Student: How does an antibody grip a helical surface where aromatic rings lie among charged side chains? It has to cover the rings without stranding the charges.

Tutor: That is the problem posed by this site on cytochrome c oxidase assembly factor 6 homolog. Every structure and binding effect we discuss is a computational prediction, not a measurement.

Student: The target sequence is: MAAPSMKERQDCWGARDAYWKCLDEHTEDASQCKKLRSSFESSCPQQWIKYFDKRRDYLKFKEKFEAGQFEPSQTTAKS

The starting antibody Fv is: VH: EVQLQQSGAELVKPGASVKLSCKASGYDFEFHDMHWVKQRPGRGLEWIGRIDPDNGGTKYNLKFKSKATLTVDKPSSTAYMQLSSLTSEDSAVYYCAREADLQLISFAYWGQGTTLTVSS VL: QAVVTQESALTTSPGETVTLTCRSSTGAVKTSHAANWVQEKPRHLFTGLIGGLGTRVPGVPARFSGSLIGNKAALTITGAQTEDEAIYFCALLYNYQYVFGGGTKLTVL

Predicted starting complex, target first:
Amino acid sequence: MAAPSMKERQDCWGARDAYWKCLDEHTEDASQCKKLRSSFESSCPQQWIKYFDKRRDYLKFKEKFEAGQFEPSQTTAKS
Amino acid sequence: EVQLQQSGAELVKPGASVKLSCKASGYDFEFHDMHWVKQRPGRGLEWIGRIDPDNGGTKYNLKFKSKATLTVDKPSSTAYMQLSSLTSEDSAVYYCAREADLQLISFAYWGQGTTLTVSS
Amino acid sequence: QAVVTQESALTTSPGETVTLTCRSSTGAVKTSHAANWVQEKPRHLFTGLIGGLGTRVPGVPARFSGSLIGNKAALTITGAQTEDEAIYFCALLYNYQYVFGGGTKLTVL
Repeated sequence: MAAPSMKERQDCWGARDAYWKCLDEHTEDASQCKKLRSSFESSCPQQWIKYFDKRRDYLKFKEKFEAGQFEPSQTTAKS
Repeated sequence: EVQLQQSGAELVKPGASVKLSCKASGYDFEFHDMHWVKQRPGRGLEWIGRIDPDNGGTKYNLKFKSKATLTVDKPSSTAYMQLSSLTSEDSAVYYCAREADLQLISFAYWGQGTTLTVSS
Repeated sequence: QAVVTQESALTTSPGETVTLTCRSSTGAVKTSHAANWVQEKPRHLFTGLIGGLGTRVPGVPARFSGSLIGNKAALTITGAQTEDEAIYFCALLYNYQYVFGGGTKLTVL
């Protein structure tokens, strides 16, 4: 079974990183990052896109949680 | 099956450095943080730090920040911990432990441990 | 600086429910401390049981549960079995730092 090539990984992760950086700079407002989202979606397999989206949410939660900045309960209306 | 295979026992002299390894298999190495833990007899467990294999980002126990350096080699799916300026206080068994992704289970799967003996 | 304290030893019998506790020197243990529980069996065999206070590692038997009881994190073994004889460590999260307790030796007789 063939592993992903080094170039395929570099292209996909690179596009993900560019998209994630844009989200960081725009306070998670994806509407300001549409071109980078499209590049991410075209550079990565669909399974990895789904996983990386979940992982980003987790990492954002984890960073706040580990820093002691976690909000005490679910807060859906403000996100 | 998740497996973490650690390098063999080390006997080193004070003042030297050593690099311990933790080779991962059975999962996608880049997707799960790796933690390192020290165990000395009668002293329980001490958390040393963790590394995100995806980007190399680290967090350290402040006690170990000048002692330990965590790195990864993605192509070989191997995490490393270098310990510098060794003293007898560094004699211990060292473990790598993989985080379970997405759930804050930081110590889900463990390696078998590497025994380090620092002796003159 | 934070000190995490556990019972040094507990004894139970097969079929009994036993609760191990994990106390923080900084005050009440909360969900934000993300309690983790780890089991050590002879010959340095470590197995993760619980993280994020109450989330079981996949494959861990349902008899193991994590919760808050009073001001402490707790690991409850409902219907203890002889193979549960082991040393149990908790770890609490403080500002990126994990601190392990001293471990509880559980004897099942």

Tutor: Numbering runs sequentially along each chain. HC and LC mark the antibody's heavy and light chains, and unmarked residues are the target's.

Initially, HC Glu30, Asp33, Asp52, Asp54 and Glu99 pair with positive target residues. HC Phe31 lies against Trp13, Tyr51 and Phe52, HC Leu104 spans Tyr58, Phe61 and Phe65, and the light chain covers the stretch from Glu63 to Ala67. This design is the current lead until something outscores it.

Student: What happens with HC arginine 50 to methionine plus HC aspartate 54 to threonine?

Tutor: The variant scores below the current lead. In CDR-H2, HC Arg50 forms a salt bridge with Glu66, despite sitting near the positive Lys62, and HC Asp54 forms one with Arg16. Neutral replacements can make neither bridge. The variant has no reliable placement on the target, and either swap could be responsible.

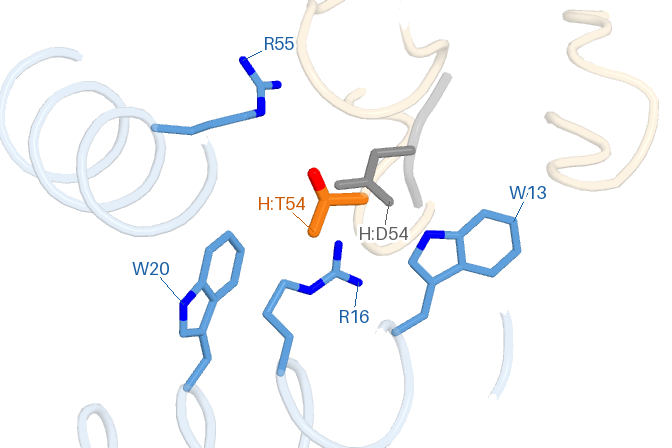
HC aspartate 54 to threonine, with the old side chain gray, the new one orange, and target Trp13, Arg16, Trp20 and Arg55 blue. Dashes in these pictures mark polar contacts in a single prediction; the text follows the consensus of the predictions, so the two can differ.

Student: And LC serine 32 to isoleucine?

Tutor: It scores about level with the current lead. This CDR-L1 serine only grazes Phe65. Isoleucine also reaches Phe70, Glu71 and Pro72, but every touch is light, probably too light to matter.

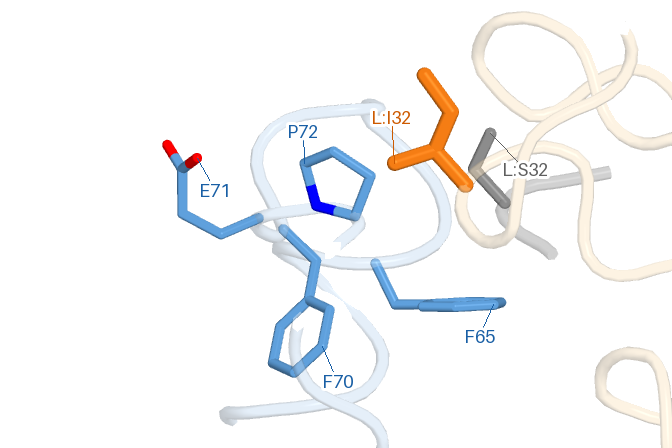
LC serine 32 to isoleucine, with target Phe65, Phe70, Glu71 and Pro72.

Student: What about HC aspartate 101 to alanine with LC threonine 31 to phenylalanine?

Tutor: The score hardly moves. Alanine gives up a CDR-H3 hydrogen bond to Tyr51, while phenylalanine turns a glancing CDR-L1 contact with Phe65 into real packing. Arg55 also loses HC Asp33 as a partner and gains HC Asp54. A loss and a gain may cancel, or neither may matter much.

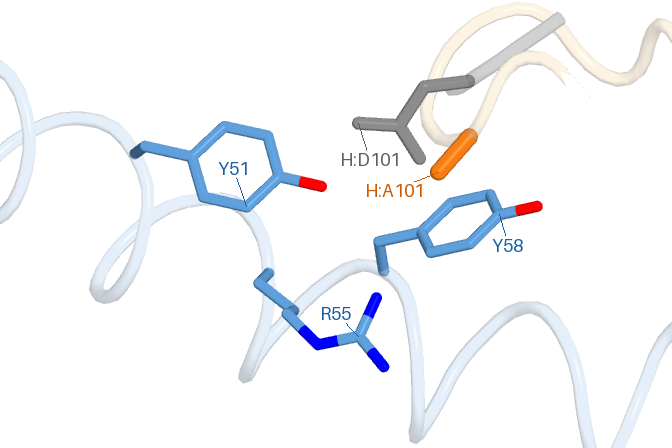
HC aspartate 101 to alanine, with target Tyr51, Arg55 and Tyr58.

Student: Suppose we combine HC glutamate 30 to aspartate and LC tyrosine 96 to glycine.

Tutor: That scores below the current lead. HC Glu30, in CDR-H1, pairs with Arg9, and aspartate keeps the charge with less reach. LC Tyr96, in CDR-L3, hydrogen-bonds to Glu63 and rests against Glu63, Glu66 and Ala67, whereas glycine has no side chain to offer. The modelled complex is too uncertain to show which change hurts.

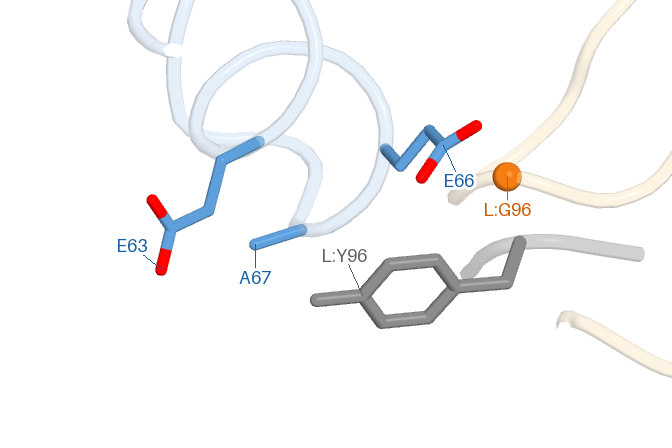
LC tyrosine 96 to glycine, with target Glu63, Glu66 and Ala67.

Student: How does HC leucine 102 to glycine fare?

Tutor: It scores much like the current lead. The CDR-H3 leucine lies against Lys54 and Tyr58, and glycine merely brushes Tyr58. That packing appears dispensable here, though the contacts don't reveal why.

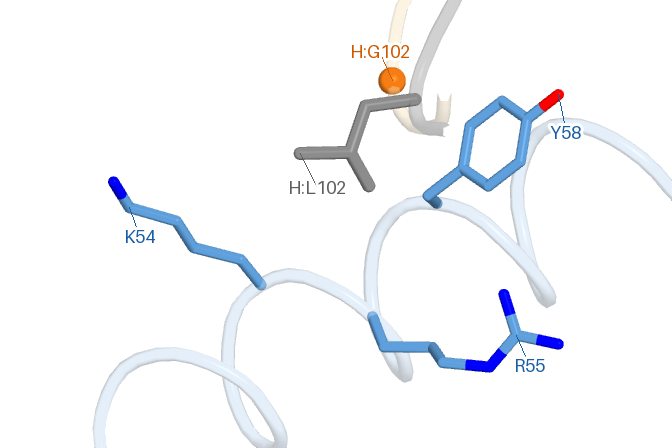
HC leucine 102 to glycine, with target Lys54, Arg55 and Tyr58.

Student: And LC tyrosine 96 to histidine?

Tutor: Roughly a tie. Histidine keeps the backbone hydrogen bond with Glu66 and the packing on Glu66 and Ala67. Its side-chain hydrogen bond goes to Glu66, while Glu63 finds a salt bridge with HC Lys59. A smaller polar ring seems able to do a similar job.

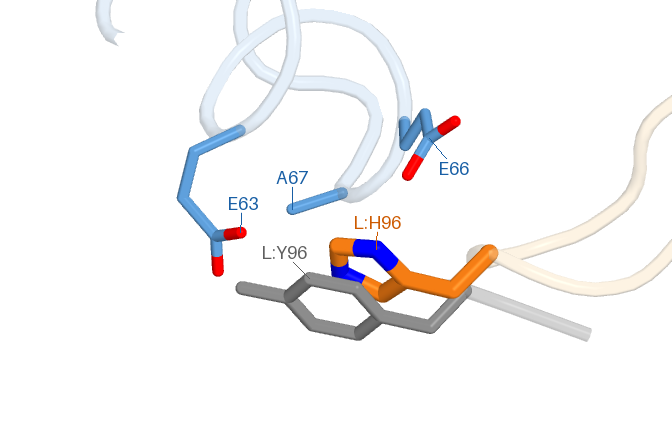
LC tyrosine 96 to histidine, with target Glu63, Glu66 and Ala67.

Student: What does HC aspartate 54 to lysine do?

Tutor: It scores below the current lead. The swap puts a positive charge where an acid paired with Arg16, and no dependable binding arrangement emerges. Losing that attraction would fit both this result and the earlier threonine variant, and lysine may add repulsion.

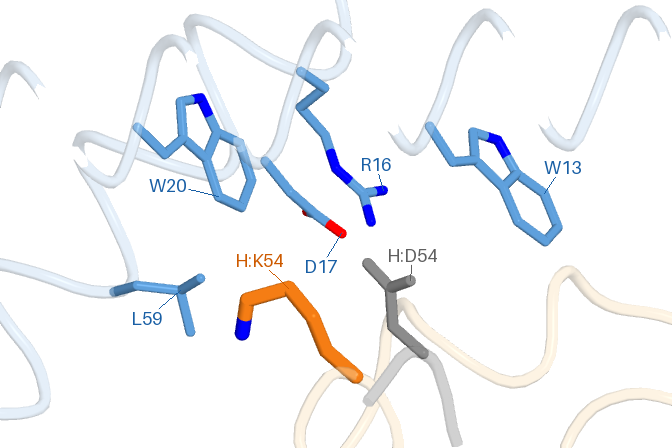
HC aspartate 54 to lysine, with target Trp13, Arg16, Asp17 and Trp20.

Student: How about LC serine 32 to threonine with LC leucine 93 to phenylalanine?

Tutor: The score is essentially unchanged. Threonine adds a faint touch on Phe70 to the one on Phe65. In CDR-L3, phenylalanine covers Phe65 and Glu66 just as leucine does, so either hydrophobic shape seems to fit.

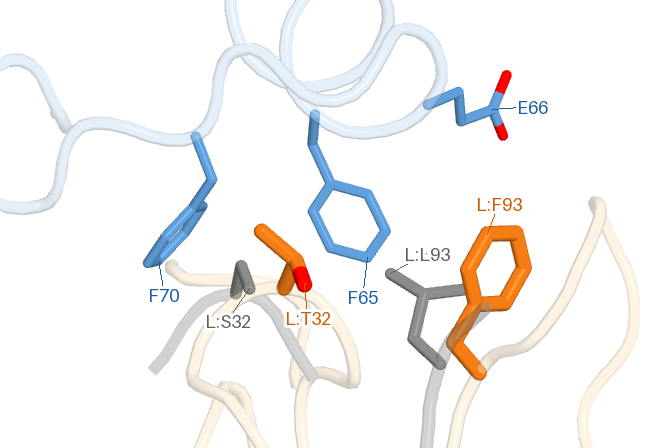
LC leucine 93 to phenylalanine and LC serine 32 to threonine, with target Phe65, Glu66 and Phe70.

Student: And HC glutamine 103 to threonine?

Tutor: This variant scores above the current lead and replaces it. Glutamine only skims Tyr58, but with threonine the backbone hydrogen-bonds to it. The short, branched side chain may favor a CDR-H3 shape that presents the backbone well. The gain comes even though HC Glu99 loses its hydrogen bond to Tyr58 and HC Asp33 its bridge to Arg55.

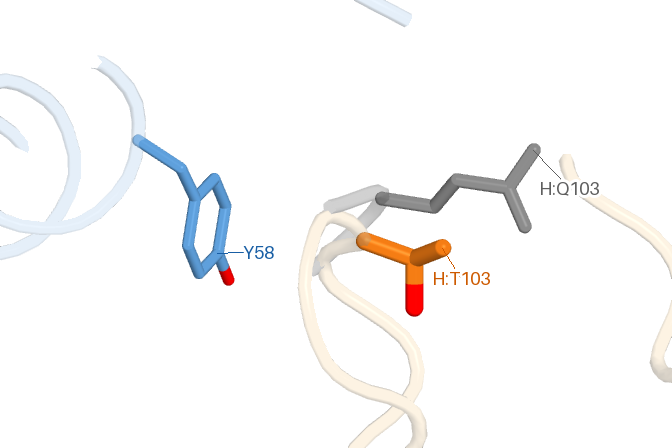
HC glutamine 103 to threonine, with target Tyr58.

Student: What comes of LC alanine 34 to glycine?

Tutor: It scores on a par with the current lead. Removing this CDR-L1 methyl group reduces packing on Phe65 to a light touch, so that small contact apparently contributes little.

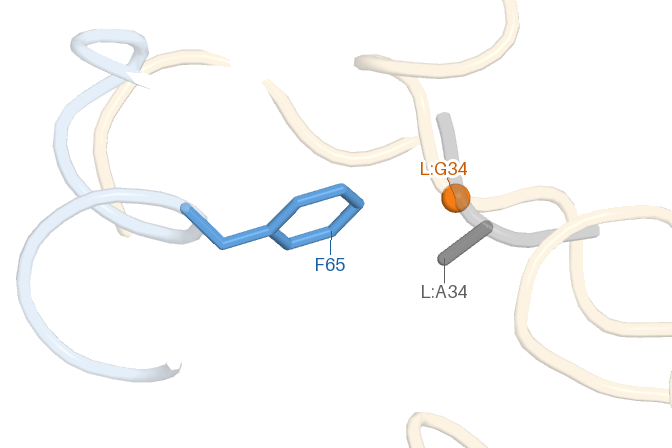
LC alanine 34 to glycine, with target Phe65.

Student: Consider HC aspartate 101 to asparagine together with LC serine 32 to proline.

Tutor: The pair scores below the current lead, where HC Asp101 now bridges to Arg55 as well as bonding to Tyr51. Neutral asparagine does neither. Proline packs against Phe70, LC Thr31 against Phe65 and LC Leu53 against Phe61, and HC Glu99 regains its bond to Tyr58, all without rescuing the score. The lost bridge, absent when alanine was tolerated, may be the cost, but proline could also strain its loop.

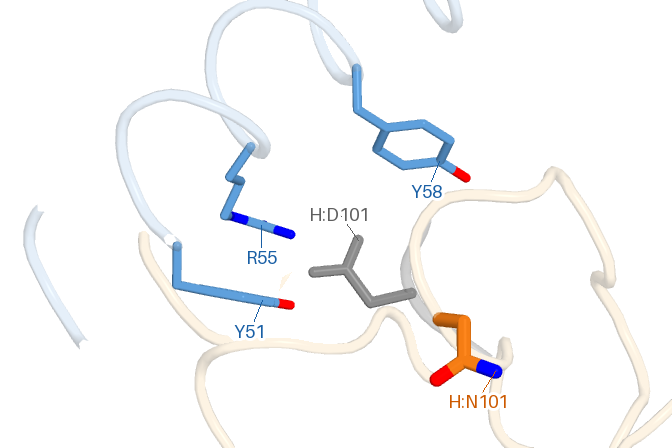
HC aspartate 101 to asparagine, with target Tyr51, Arg55 and Tyr58.

Student: What about HC alanine 108 to glutamate and LC threonine 31 to isoleucine?

Tutor: Together they score above the current lead, and both are carried forward. Isoleucine settles against Phe65, which threonine only grazes, a natural match of hydrocarbon and ring. HC Leu104 picks up packing on Tyr58, while HC Asp52 loses its bridge to Arg55. HC position 108, in CDR-H3, has no consistent target contact either way, but it could act indirectly, so neither swap gets sole credit.

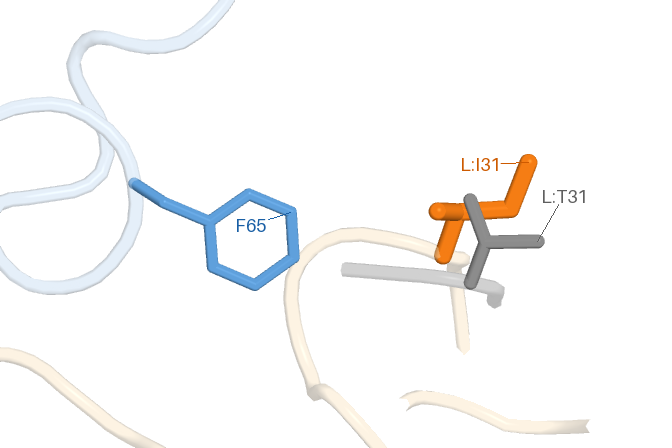
LC threonine 31 to isoleucine, with target Phe65.

Student: And HC glutamate 99 to isoleucine?

Tutor: That scores far below the current lead. This CDR-H3 glutamate pairs with Lys62, although it sits near the negative Glu66. Isoleucine loses the bridge and scarcely reaches Tyr58. HC Phe31 also loses packing on Trp48, and HC Leu104 on Tyr58, suggesting that the acid helps seat the wider interface.

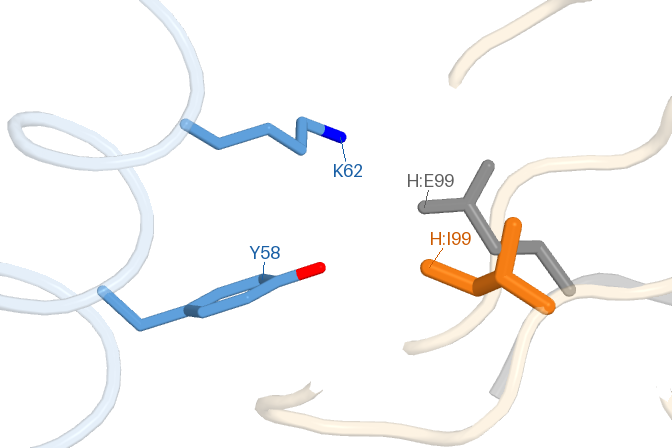
HC glutamate 99 to isoleucine, with target Tyr58 and Lys62.

Student: What if we take HC arginine 50 to lysine and HC aspartate 101 to serine?

Tutor: The result scores below the current lead. Lysine preserves the bridge to Glu66. Serine keeps the Tyr51 contacts but trades the Arg55 salt bridge for a backbone hydrogen bond. HC Phe31 comes off Arg55, and HC Leu102 off Tyr58. The missing negative charge is again a suspect, though lysine may be an imperfect substitute for arginine.

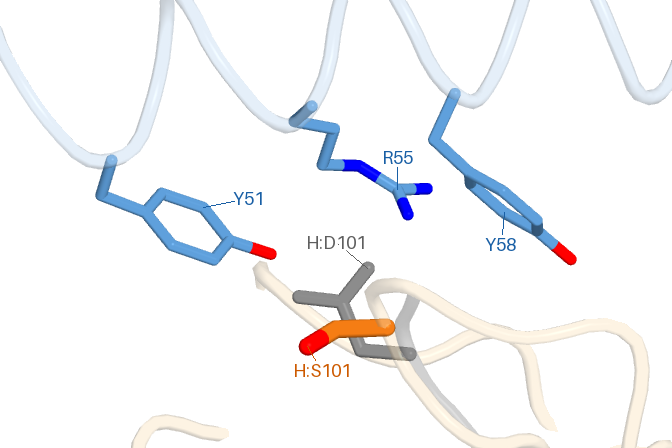
HC aspartate 101 to serine, with target Tyr51, Arg55 and Tyr58.

Student: How do HC serine 106 to alanine and LC tyrosine 96 to glycine do together?

Tutor: They score below the current lead. HC position 106, in CDR-H3, makes no lasting target contact before or after. Glycine retains the backbone bond with Glu66 but loses everything the tyrosine side chain provides, and LC Ile31 slips off Phe65. Both variants with this glycine fall while histidine holds level, which points to the ring, although glycine is never tested alone.

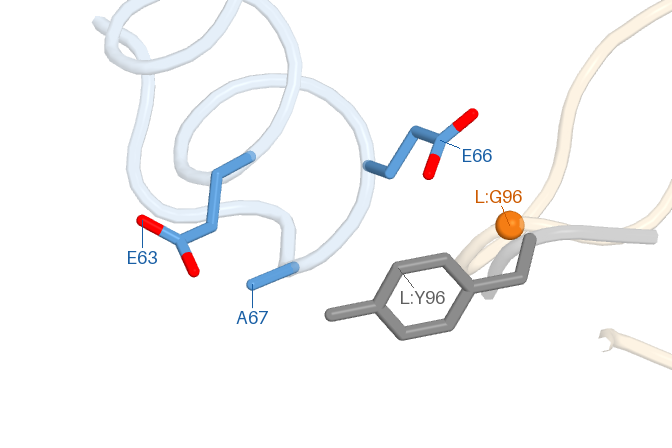
LC tyrosine 96 to glycine, with target Glu63, Glu66 and Ala67.

Student: And HC arginine 50 to glutamate with HC threonine 103 to leucine?

Tutor: This one scores far below the current lead. Glutamate reverses the pattern, pairing with Lys62 and sitting unfavorably near Glu66, which HC Lys59 now bridges. With HC Asp33 and Glu99 already there, another acid may crowd the area with negative charge. Leucine loses the backbone bond to Tyr58 and only brushes Tyr58 and Phe61. Either swap could account for much of the drop.

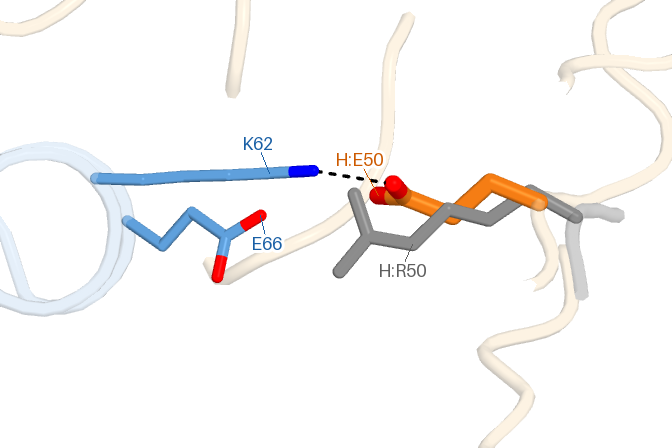
HC arginine 50 to glutamate, with target Lys62 and Glu66.

Student: What about LC glutamine 97 to histidine?

Tutor: It scores neither above nor below the current lead to any real degree. Neither residue holds a contact with the target from this CDR-L3 position. LC Ile31 loses its packing on Phe65 at no evident cost.

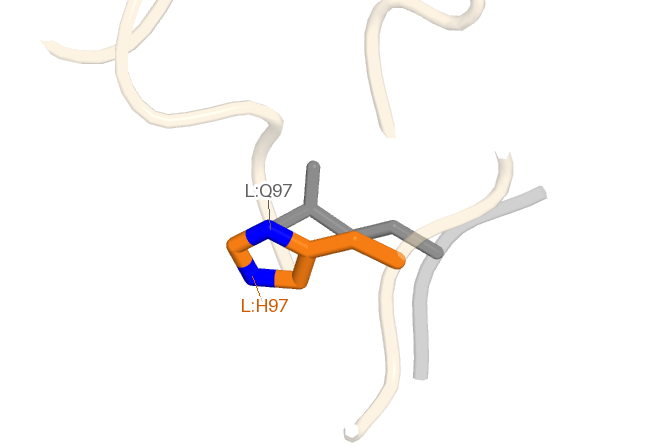
LC glutamine 97 to histidine, with no target residue near enough to draw.

Student: And LC serine 32 to alanine with LC alanine 34 to glycine?

Tutor: The variant scores above the current lead and takes its place. Alanine grazes Phe65 as serine does, glycine reduces packing there to a touch, and LC Ile31 loses its packing too. The contacts don't explain the gain. Glycine alone made no difference on an earlier lead, so the cause could be the alanine, the combination or the changed background.

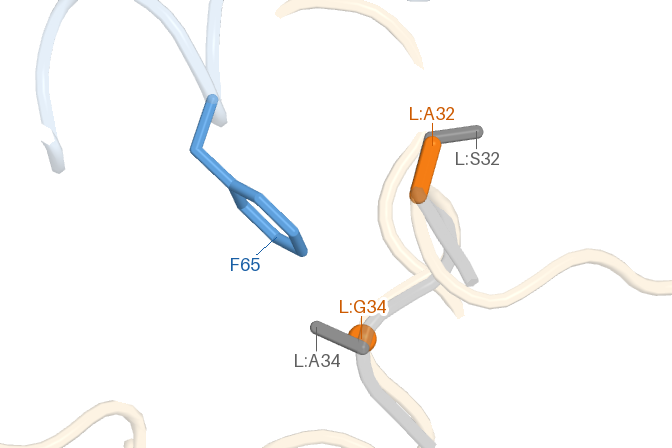
LC alanine 34 to glycine and LC serine 32 to alanine, with target Phe65.

Student: Which design is best overall?

Tutor: That one, which scores far above the start, with moderate confidence in its predicted interface. It carries HC Thr103 and Glu108 with LC Ile31, Ala32 and Gly34.

Its sequence is: VH: EVQLQQSGAELVKPGASVKLSCKASGYDFEFHDMHWVKQRPGRGLEWIGRIDPDNGGTKYNLKFKSKATLTVDKPSSTAYMQLSSLTSEDSAVYYCAREADLTLISFEYWGQGTTLTVSS VL: QAVVTQESALTTSPGETVTLTCRSSTGAVKIAHGANWVQEKPRHLFTGLIGGLGTRVPGVPARFSGSLIGNKAALTITGAQTEDEAIYFCALLYNYQYVFGGGTKLTVL

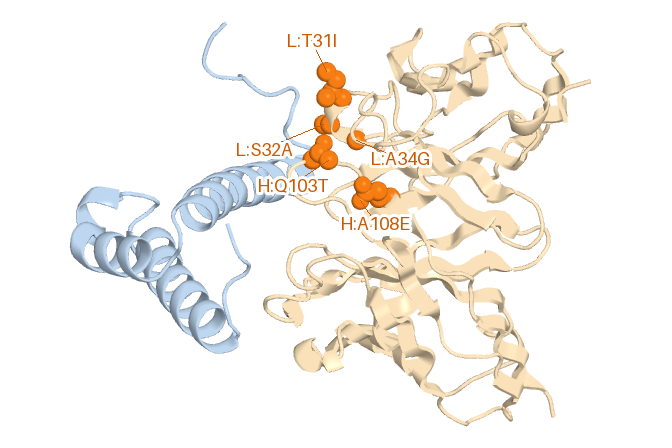
The final complex, with the target pale blue, the binder pale orange, and side chains that differ from the start as orange spheres.

Student: So what does this target want from a binder?

Tutor: The predictions favor matched charges around a hydrophobic center. Single swaps give the firmest support for an acid at HC 99 facing Lys62, an acid at HC 54 facing Arg16, and threonine at HC 103, whose backbone bonds to Tyr58. Paired swaps suggest keeping HC Arg50 for Glu66, HC Asp101 for Arg55 and Tyr51, and a polar ring at LC 96 against Glu66 and Ala67.

HC Phe31 and Leu104 cover much of the aromatic surface, though neither is varied, and LC 93 accepts leucine or phenylalanine. The best design has small residues at LC 32 and 34, and extra contact around Phe65 and Phe70 brings no dependable reward. For predicted binding, avoid neutralizing or reversing the key charges, and avoid stripping LC 96 to glycine.